Target, a virulence factor domain-containing protein from Pseudomonadota (possibly a single domain of it): MPQKIVVYWRDIPSQIIIKRGRNKGKWVLSDRFQKAIDRAAMKAGKAGTDDYVAEWRRVTTECENSDDIQAQAEQEANQYEADYSDTRLKDLVKQGGLEQADA

Starting binder, a nanobody (VHH): QVQLAETGGGLVQPGGARTLSCAASESDFIYYDFGWYRQAPGKPRELVAEIQIDGKTKYGDSLKGRFTISRDNAANTVNLQMNNLAPEDTALYYCNADLIHGYTVADYWGQGTQVTVSS

This is the structural model for those sequences.
């Protein structure tokens, strides 16, 4: 089964990878996500190299087969672009990159 | 860039056992998924075993139960224990390191170590 891997810095997504064996499709989310991660890291006091690197994580789920895993990665990424509004990213930055329990 | 060095290959009698070892040169060993692959002459390379950063393992079809992958994060090594070897296990065995961390997506291969099973 192919795997969908979403890479996060704390709770801010950065890229989507569709992995089938050794083959990968990948889509890096738009620049506003990287800017949000940078700002969240500064806000949280995690901008030092070791602290910053340690906060990366990945979430892996099984996903549907596709003839074009690069296109699949883009399609999945578009859902993240829509789900993470500029307002949602701004709130994540204020919270140091973390979702709030009642937000 | 991780450097990978496989050891432990050689000639083995049928029914025998062997442990392959893969030494990794990179201090960021804990961020890599590792795998063992093998290739016999004239055949495509195939998955033998994979071990992820969280310790989760996956084995090639019909190899589960005879082969065991493990990782030692303190020693920066990945091991493949092979039991009850048969002539069809004769192949060049490769260590693979797969990095998906932050914005980095890359994979690396060792040069391989030969395992030959013959009577």
């Amino acid at each position: 089964m192919p795997q969908k891997i979403v890479v996060y810095w704390r709770d801010i997504p950065s890229q989507i990878i569709i992995k089938r064996g050794r083959n990968k499709g990948k889509w890096v989310l738009s620049d506003r996500f990287q800017k949000a991660i940078d700002r969240a890291a500064m806000k949280a006091g995690k901008a030092g190299t070791d602290d910053y690197v340690a906060e990366w994580r990945r979430v892996t789920t099984e996903c549907e087969n596709s003839d074009d895993i690069q296109a699949q990665a883009e399609q999945e990424a578009n859902q993240y672009e829509a789900d993470y509004s500029d307002t949602r990213l701004k709130d994540l930055v204020k919270q140091g990159g973390l979702e709030q329990a009642d937000a | 860039q991780v450097q990978l060095a496989e050891t432990g290959g050689g000639l083995v009698q049928p029914g025998g056992a062997r442990t392959l070892s893969c030494a990794a040169s990179e201090s960021d060993f804990i961020y890599y998924d590792f795998g063992w692959y093998r290739q016999a002459p004239g055949k495509p390379r195939e998955l033998v075993a994979e071990i992820q950063i969280d310790g989760k393992t996956k084995y090639g079809d019909s190899l589960k139960g005879r082969f065991t992958i493990s990782r030692d994060n303190a020693a920066n090594t990945v091991n493949l224990q092979m039991n009850n070897l048969a002539p069809e296990d004769t192949a060049l065995y490769y260590c693979n390191a797969d990095l998906i961390h932050g914005y980095t997506v890359a994979d690396y291969w060792g040069q391989g170590t030969q395992v030959t099973v013959s009577s």

The site spans several target strands, neighboring helical residues and a loop bearing Arg22. It combines basic side chains (Lys19, Arg22, Lys24, Lys26, Arg58) with hydrophobic ones (Ile5, Ile17, Val28, Val53, Trp56). The starting binder meets it mostly through CDR3, with further contacts from CDR1, CDR2 and the framework. Residues are numbered sequentially along each chain, without an antibody numbering scheme.

All structures and binding outcomes here are computational estimates, and none has been measured. Each candidate adds substitutions to the working design, meaning the best binder so far, and is compared with it.

## Candidate 1: positions 33 and 98

Carrying Asp33Gln + Asp98Asn, the binder forms a complex predicted to be far less stable than the starting one. Binder Asp33 ordinarily makes a salt bridge with target Arg58, and Asp98 pairs with target Lys19 and Lys24. Both replacements are neutral amides, and the candidate has no reliable placement on the target. Lost charge pairing is a plausible cause, though the two effects cannot be separated.

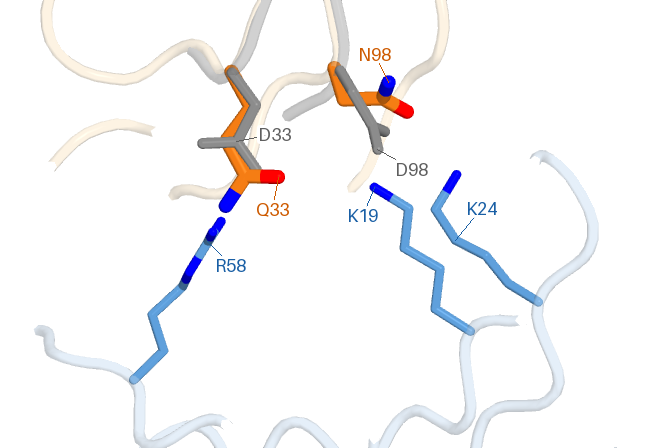
Asp33Gln + Asp98Asn overlaid on the earlier pose near target Lys19, Lys24 and Arg58, with old side chains gray, new ones orange and target residues blue. These views use one predicted model apiece and draw its polar contacts as dashes; the description keeps to bonds found in a majority of the models.

## Candidate 2: positions 31 and 105

For Tyr31Ile + Val105Arg, predicted affinity is sharply down, and the binding mode becomes uncertain. In the working design, Tyr31 rests against target Val53, while Val105 lies against target Ile17, Lys24 and Lys26. Arginine would bring positive charge between those lysines, a possible source of repulsion, but losing the tyrosine ring may also matter.

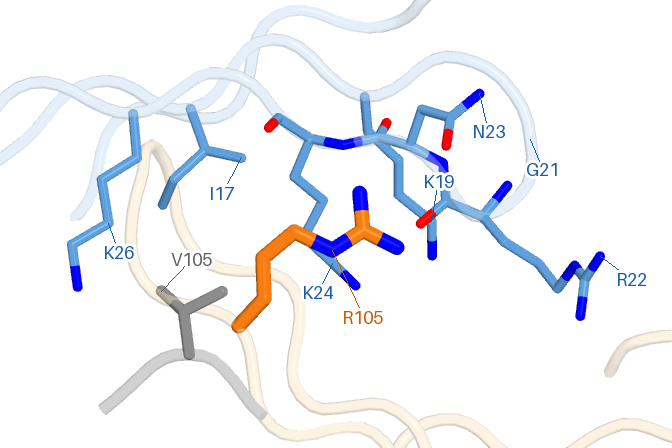
Val105Arg overlaid on the earlier pose near target Ile17, Lys24 and Lys26.

## Candidate 3: position 100

Ile100Phe reads as a large loss for predicted binding. Binder Ile100 contacts target Ile5 and Lys24, whereas the phenylalanine version yields no dependable model of the complex. Both side chains are hydrophobic, and the contacts do not explain the drop. The starting binder remains the working design.

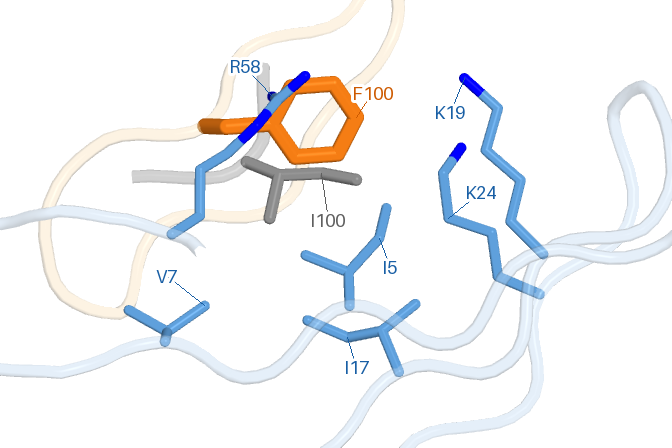
Ile100Phe overlaid on the earlier pose near target Ile5, Ile17, Lys19 and Lys24.

## Candidate 4: positions 52 and 107

With Gln52Thr + Asp107Glu, the binder is predicted to hold the target more firmly. Binder Gln52 only grazes target Gln3 and Arg58, and Thr52 makes no consistent contact. Asp107 just brushes target Lys24, but Glu107 forms a salt bridge with target Arg22. Glutamate's extra methylene plausibly supplies the reach, although neither substitution is tested alone. Binder Glu50 loses its salt bridge to target Lys19. Both substitutions enter the working design.

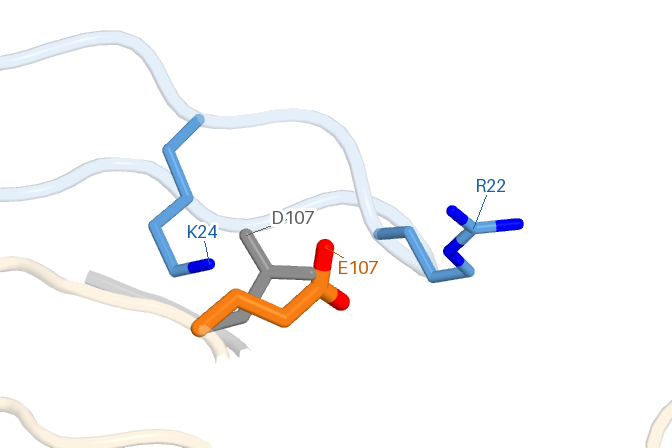
Asp107Glu with target Arg22 and Lys24.

## Candidate 5: position 53

Ile53Arg likely leaves complex formation about unchanged in the model. Like isoleucine, the new arginine leans on target Arg58, but it also puts like charges close together. Elsewhere, target Arg22 gains hydrogen bonds from binder Tyr37 and Asn96 and a salt bridge from Glu50. These gains may offset the repulsion. The working design keeps Ile53.

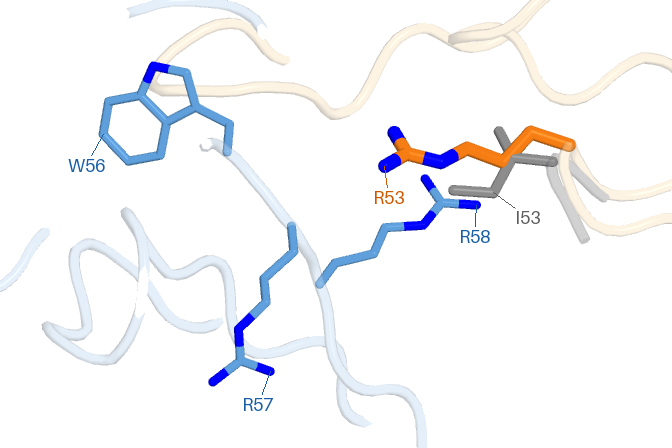
Ile53Arg with target Trp56, Arg57 and Arg58.

## Candidate 6: positions 103 and 105

In the presence of Tyr103Gly + Val105Ile, predicted binding is greatly diminished, with no convincing docked arrangement. Binder Tyr103 covers target Ser14, Val28, Gln34 and Trp56. Glycine removes that side chain and may loosen the loop, while isoleucine adds bulk where Val105 meets target Ile17, Lys24 and Lys26. Either could contribute.

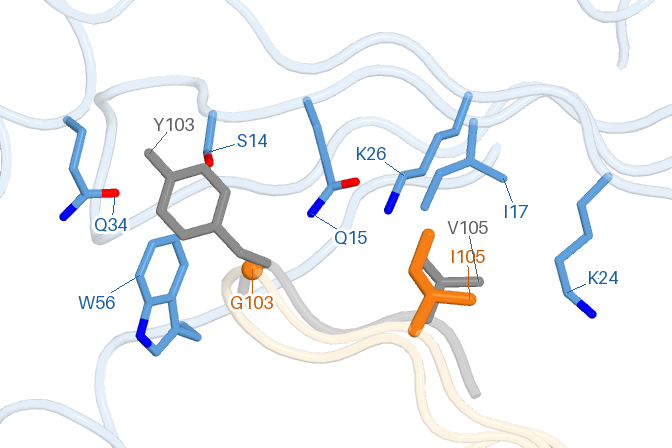
Tyr103Gly + Val105Ile with target Ser14, Ile17, Lys26, Gln34 and Trp56.

## Candidate 7: positions 33 and 103

Carrying Asp33Ser + Tyr103His, the modelled complex appears much less stable, and its geometry is unresolved. Serine cannot reproduce the salt bridge from binder Asp33 to target Arg58, and histidine offers a smaller, more polar ring where Tyr103 meets target Val28 and Trp56. Neutralizing Asp33 is common to this candidate and candidate 1, suggesting that its charge matters without proving it.

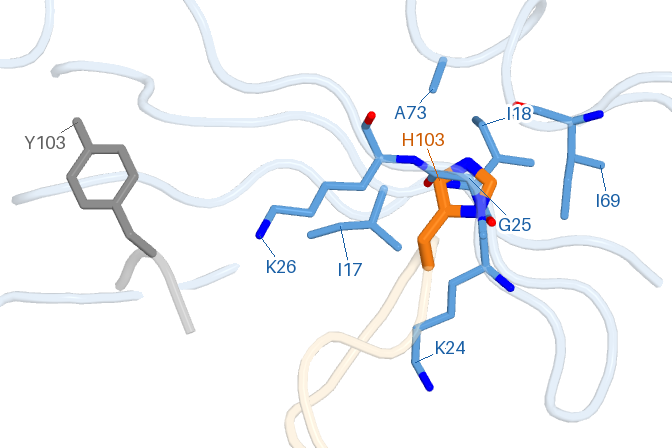
Tyr103His overlaid on the earlier pose near target Ile17, Lys24 and Lys26.

## Candidate 8: positions 53 and 107

For Ile53Glu + Glu107Trp, computed affinity falls steeply, and no trustworthy pose emerges. Glutamate might seem a good partner for target Arg58, which binder Ile53 touches. Tryptophan, however, removes the salt bridge between binder Glu107 and target Arg22. That loss could outweigh any benefit at position 53, whose own effect remains unknown.

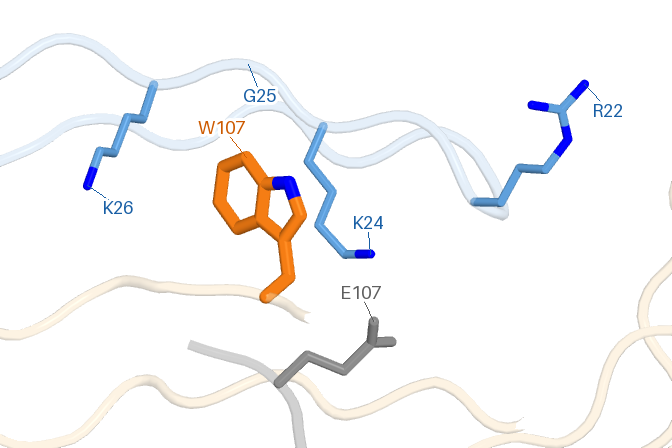
Glu107Trp with target Arg22, Lys24 and Lys26.

## Candidate 9: positions 102 and 105

Gly102Pro + Val105Ile amounts to a major loss for predicted binding, leaving the binder without a clear placement. Gly102 makes a backbone hydrogen bond to target Gln15. Proline restricts backbone angles and lacks an amide hydrogen, so it could disrupt this arrangement. The larger side chain at position 105, beside target Ile17, may add to the problem.

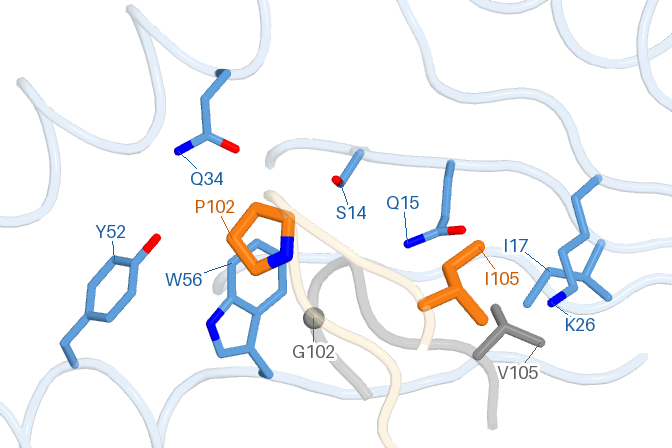
Gly102Pro + Val105Ile with target Ser14, Gln15, Ile17 and Lys26.

## Candidate 10: positions 100 and 102

With Ile100Pro + Gly102Tyr, the binder is expected to hold the target far less firmly, and its pose is indeterminate. Proline constrains the loop where Ile100 meets target Ile5 and Lys24. Tyrosine adds a large ring where the glycine backbone approaches target Gln15. Either may distort CDR3.

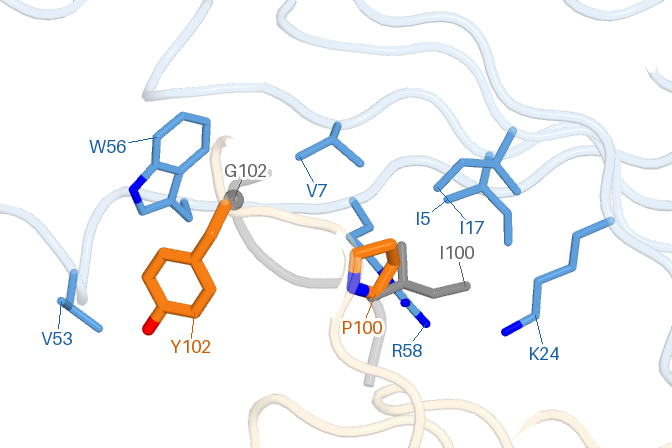
Ile100Pro + Gly102Tyr with target Ile5, Val7, Ile17 and Trp56.

## Candidate 11: position 102

Gly102Arg is predicted to disfavor complex formation strongly. The backbone hydrogen bond from binder Gly102 to target Gln15 gives way to a complex that cannot be modelled reliably. This substitution stands alone, so the effect belongs to position 102. Together with the proline and tyrosine candidates, it suggests that the loop needs glycine's small size or conformational freedom here.

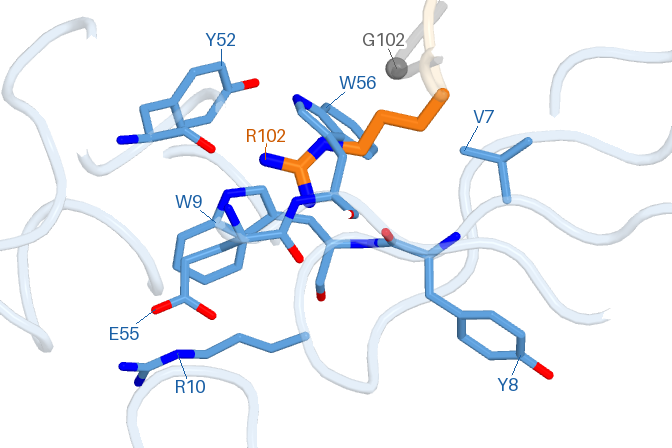
Gly102Arg overlaid on the earlier pose near target Val7, Tyr52 and Trp56.

## Candidate 12: position 101

In the presence of His101Phe, predicted binding is enhanced. Binder His101 lies against target Val53 and Trp56 and hydrogen-bonds to the Val53 backbone. Phenylalanine gives up that bond but keeps the packing, so a nonpolar ring seems to suit this hydrophobic patch better.

Other contacts shift too. Target Arg22 gains hydrogen bonds from binder Tyr37 and Asn96 and a salt bridge from Asp98, while binder Ile100 leaves target Lys24 and binder Tyr103 leaves target Val28. Phe101 joins the working design.

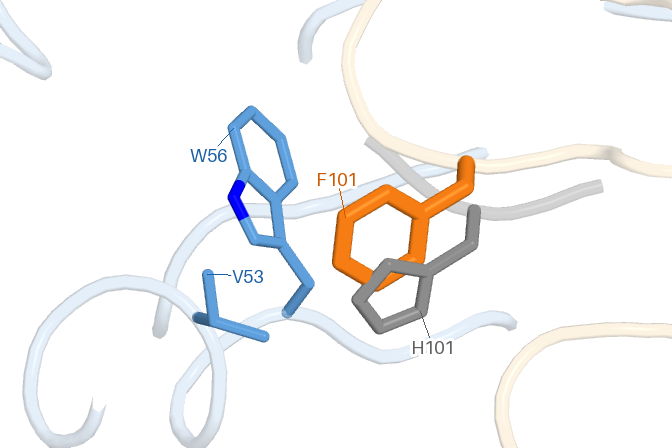
His101Phe with target Val53 and Trp56.

## Candidate 13: positions 98 and 103

Carrying Asp98Trp + Tyr103Phe, the complex appears less stable in the prediction. Binder Asp98 pairs with target Lys19, Arg22 and Lys24, whereas tryptophan merely rests on Lys24. Phe103 retains the tyrosine's packing and adds target Val28, and the backbone hydrogen bond to target Lys26 passes from binder position 103 to Val105. Binder Tyr37 and Asn96 lose their bonds to target Arg22. The missing acid is the likelier cause, though it is not isolated.

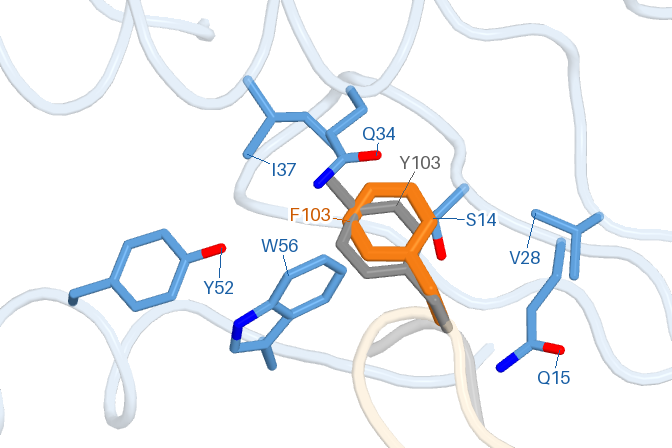
Tyr103Phe with target Ser14, Val28, Gln34, Ile37 and Trp56.

## Candidate 14: positions 102 and 104

For Gly102Val + Thr104Leu, predicted affinity drops heavily, with no credible bound structure. In the working design, Gly102 forms backbone hydrogen bonds with target Ser14 and Gln15, and Thr104 also bonds to Gln15 through the backbone. Branched valine may disturb this close approach, consistent with the other replacements of Gly102. Leucine's share is unknown.

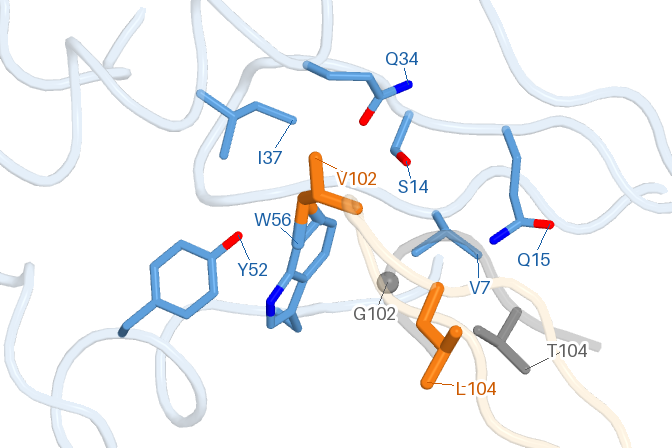
Gly102Val + Thr104Leu with target Ser14, Gln15 and Trp56.

## Candidate 15: positions 104 and 105

Thr104Ile + Val105Ile comes out as a loss for predicted binding. Binder Ile104 only skims target Gln15, losing threonine's backbone hydrogen bond. Ile105 keeps target Ile17 and Lys26 but no longer contacts Lys24. Target Arg22 also loses its bonds to binder Tyr37, Asn96 and Asp98. Some packing returns at binder Ile100 and Tyr103, apparently too little to make up for the polar contacts.

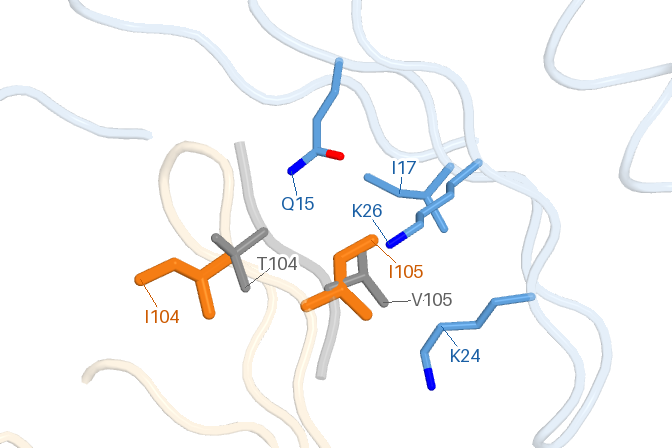
Thr104Ile + Val105Ile with target Gln15, Ile17, Lys24 and Lys26.

## Candidate 16: positions 100 and 103

With Ile100Phe + Tyr103Thr, the binder is predicted to grip the target more firmly. Phe100 keeps isoleucine's contacts with target Ile5 and Ile17 and trades Arg58 for Lys19 and Lys24, whose long aliphatic stems can accommodate a ring. Thr103 gives up tyrosine's packing against target Ser14, Gln34, Ile37 and Trp56, but retains the backbone hydrogen bond to Lys26 and touches Val28.

Binder Glu50 gains a salt bridge to target Arg22. Binder Asn96, Asp98 and Val105 lose contacts with target Arg22, Lys19 and Lys24, respectively.

Ile100Phe alone fares badly in candidate 3, so its effect seems to depend on context. The smaller Thr103 may let the loop adjust, but positions 52, 101 and 107 also differ. Both substitutions are carried forward.

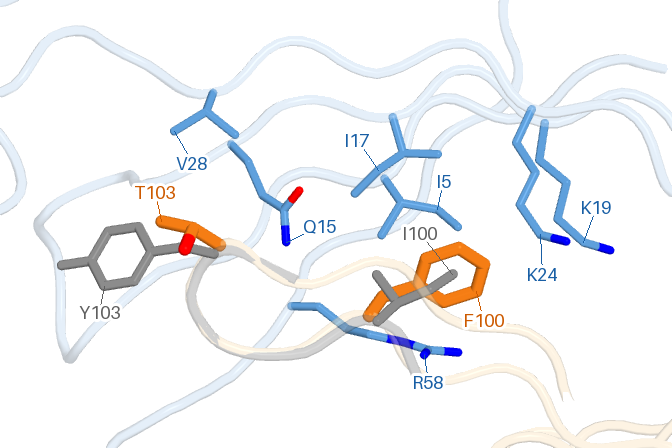
Ile100Phe + Tyr103Thr with target Ile5, Ile17, Lys19, Lys24 and Val28.

## Candidate 17: position 107

Glu107Lys is expected to work strongly against complex formation. Binder Glu107 now forms salt bridges with target Arg22 and Lys24, and the lysine version finds no well-defined pose. Reversing the charge probably turns attraction into repulsion, which supports the value of an acid here.

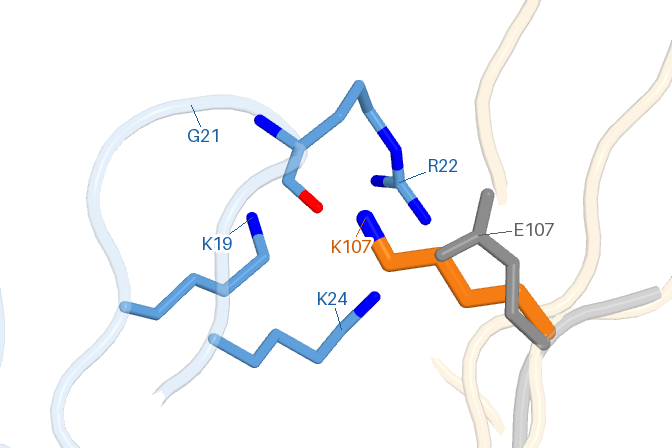
Glu107Lys overlaid on the earlier pose near target Lys19, Arg22 and Lys24.

## Candidate 18: positions 100 and 102

In the presence of Phe100Val + Gly102Leu, modelled binding is severely diminished, and the binder's placement is unreliable. Valine offers less surface than Phe100 to target Ile5, Ile17, Lys19 and Lys24. Leucine replaces the glycine whose backbone bonds to target Ser14 and Gln15, which may be enough to explain the result.

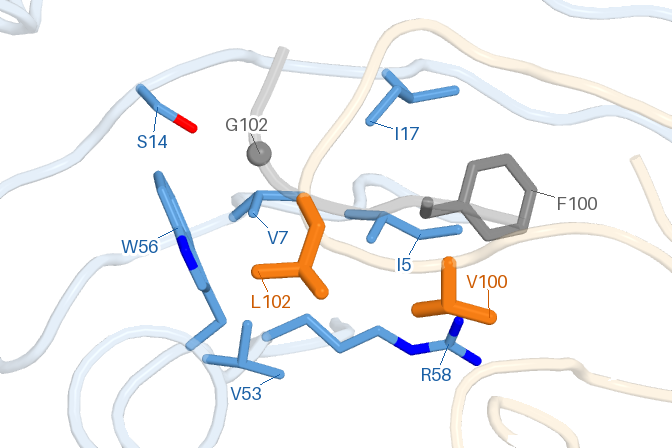
Phe100Val + Gly102Leu overlaid on the earlier pose near target Ile5, Ser14, Ile17 and Trp56.

## What the predictions favor

The best design is candidate 16, carrying Gln52Thr + Ile100Phe + His101Phe + Tyr103Thr + Asp107Glu. It has a confidently modelled interface and is predicted to bind far better than the starting nanobody.

Final sequence: QVQLAETGGGLVQPGGARTLSCAASESDFIYYDFGWYRQAPGKPRELVAEITIDGKTKYGDSLKGRFTISRDNAANTVNLQMNNLAPEDTALYYCNADLFFGTTVAEYWGQGTQVTVSS

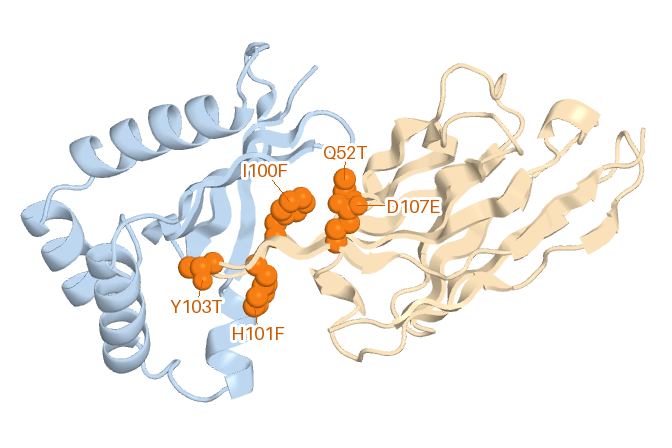
The whole final complex, with the target pale blue, the binder pale orange and side chains that differ from the start as orange spheres.

The predictions favor acids facing the target's basic residues. Binder Asp33 pairs with target Arg58, Glu50 with Lys19 and Arg22, and both Asp98 and Glu107 with Arg22 and Lys24. The evidence is most direct at position 107. Binder Tyr37 adds a hydrogen bond to target Arg22, while Tyr31 and Ile53 pack against target Val53 and Arg58, respectively.

In CDR3, they favor a nonpolar ring at position 101 against target Val53 and Trp56. Phe100 suits target Ile5 and Ile17, but succeeds only alongside Thr103 and the earlier substitutions. Gly102, Thr103 and Thr104 supply backbone hydrogen bonds to the target strands, and compact Val105 fits against target Ile17 and Lys26.

The changes to avoid are replacing Gly102, putting positive charge at position 107, and removing the acid at 33, 98 or 107. Larger side chains at 104 and 105 also accompany weaker predicted binding, though these, like the changes at 33 and 98, are tested only in pairs.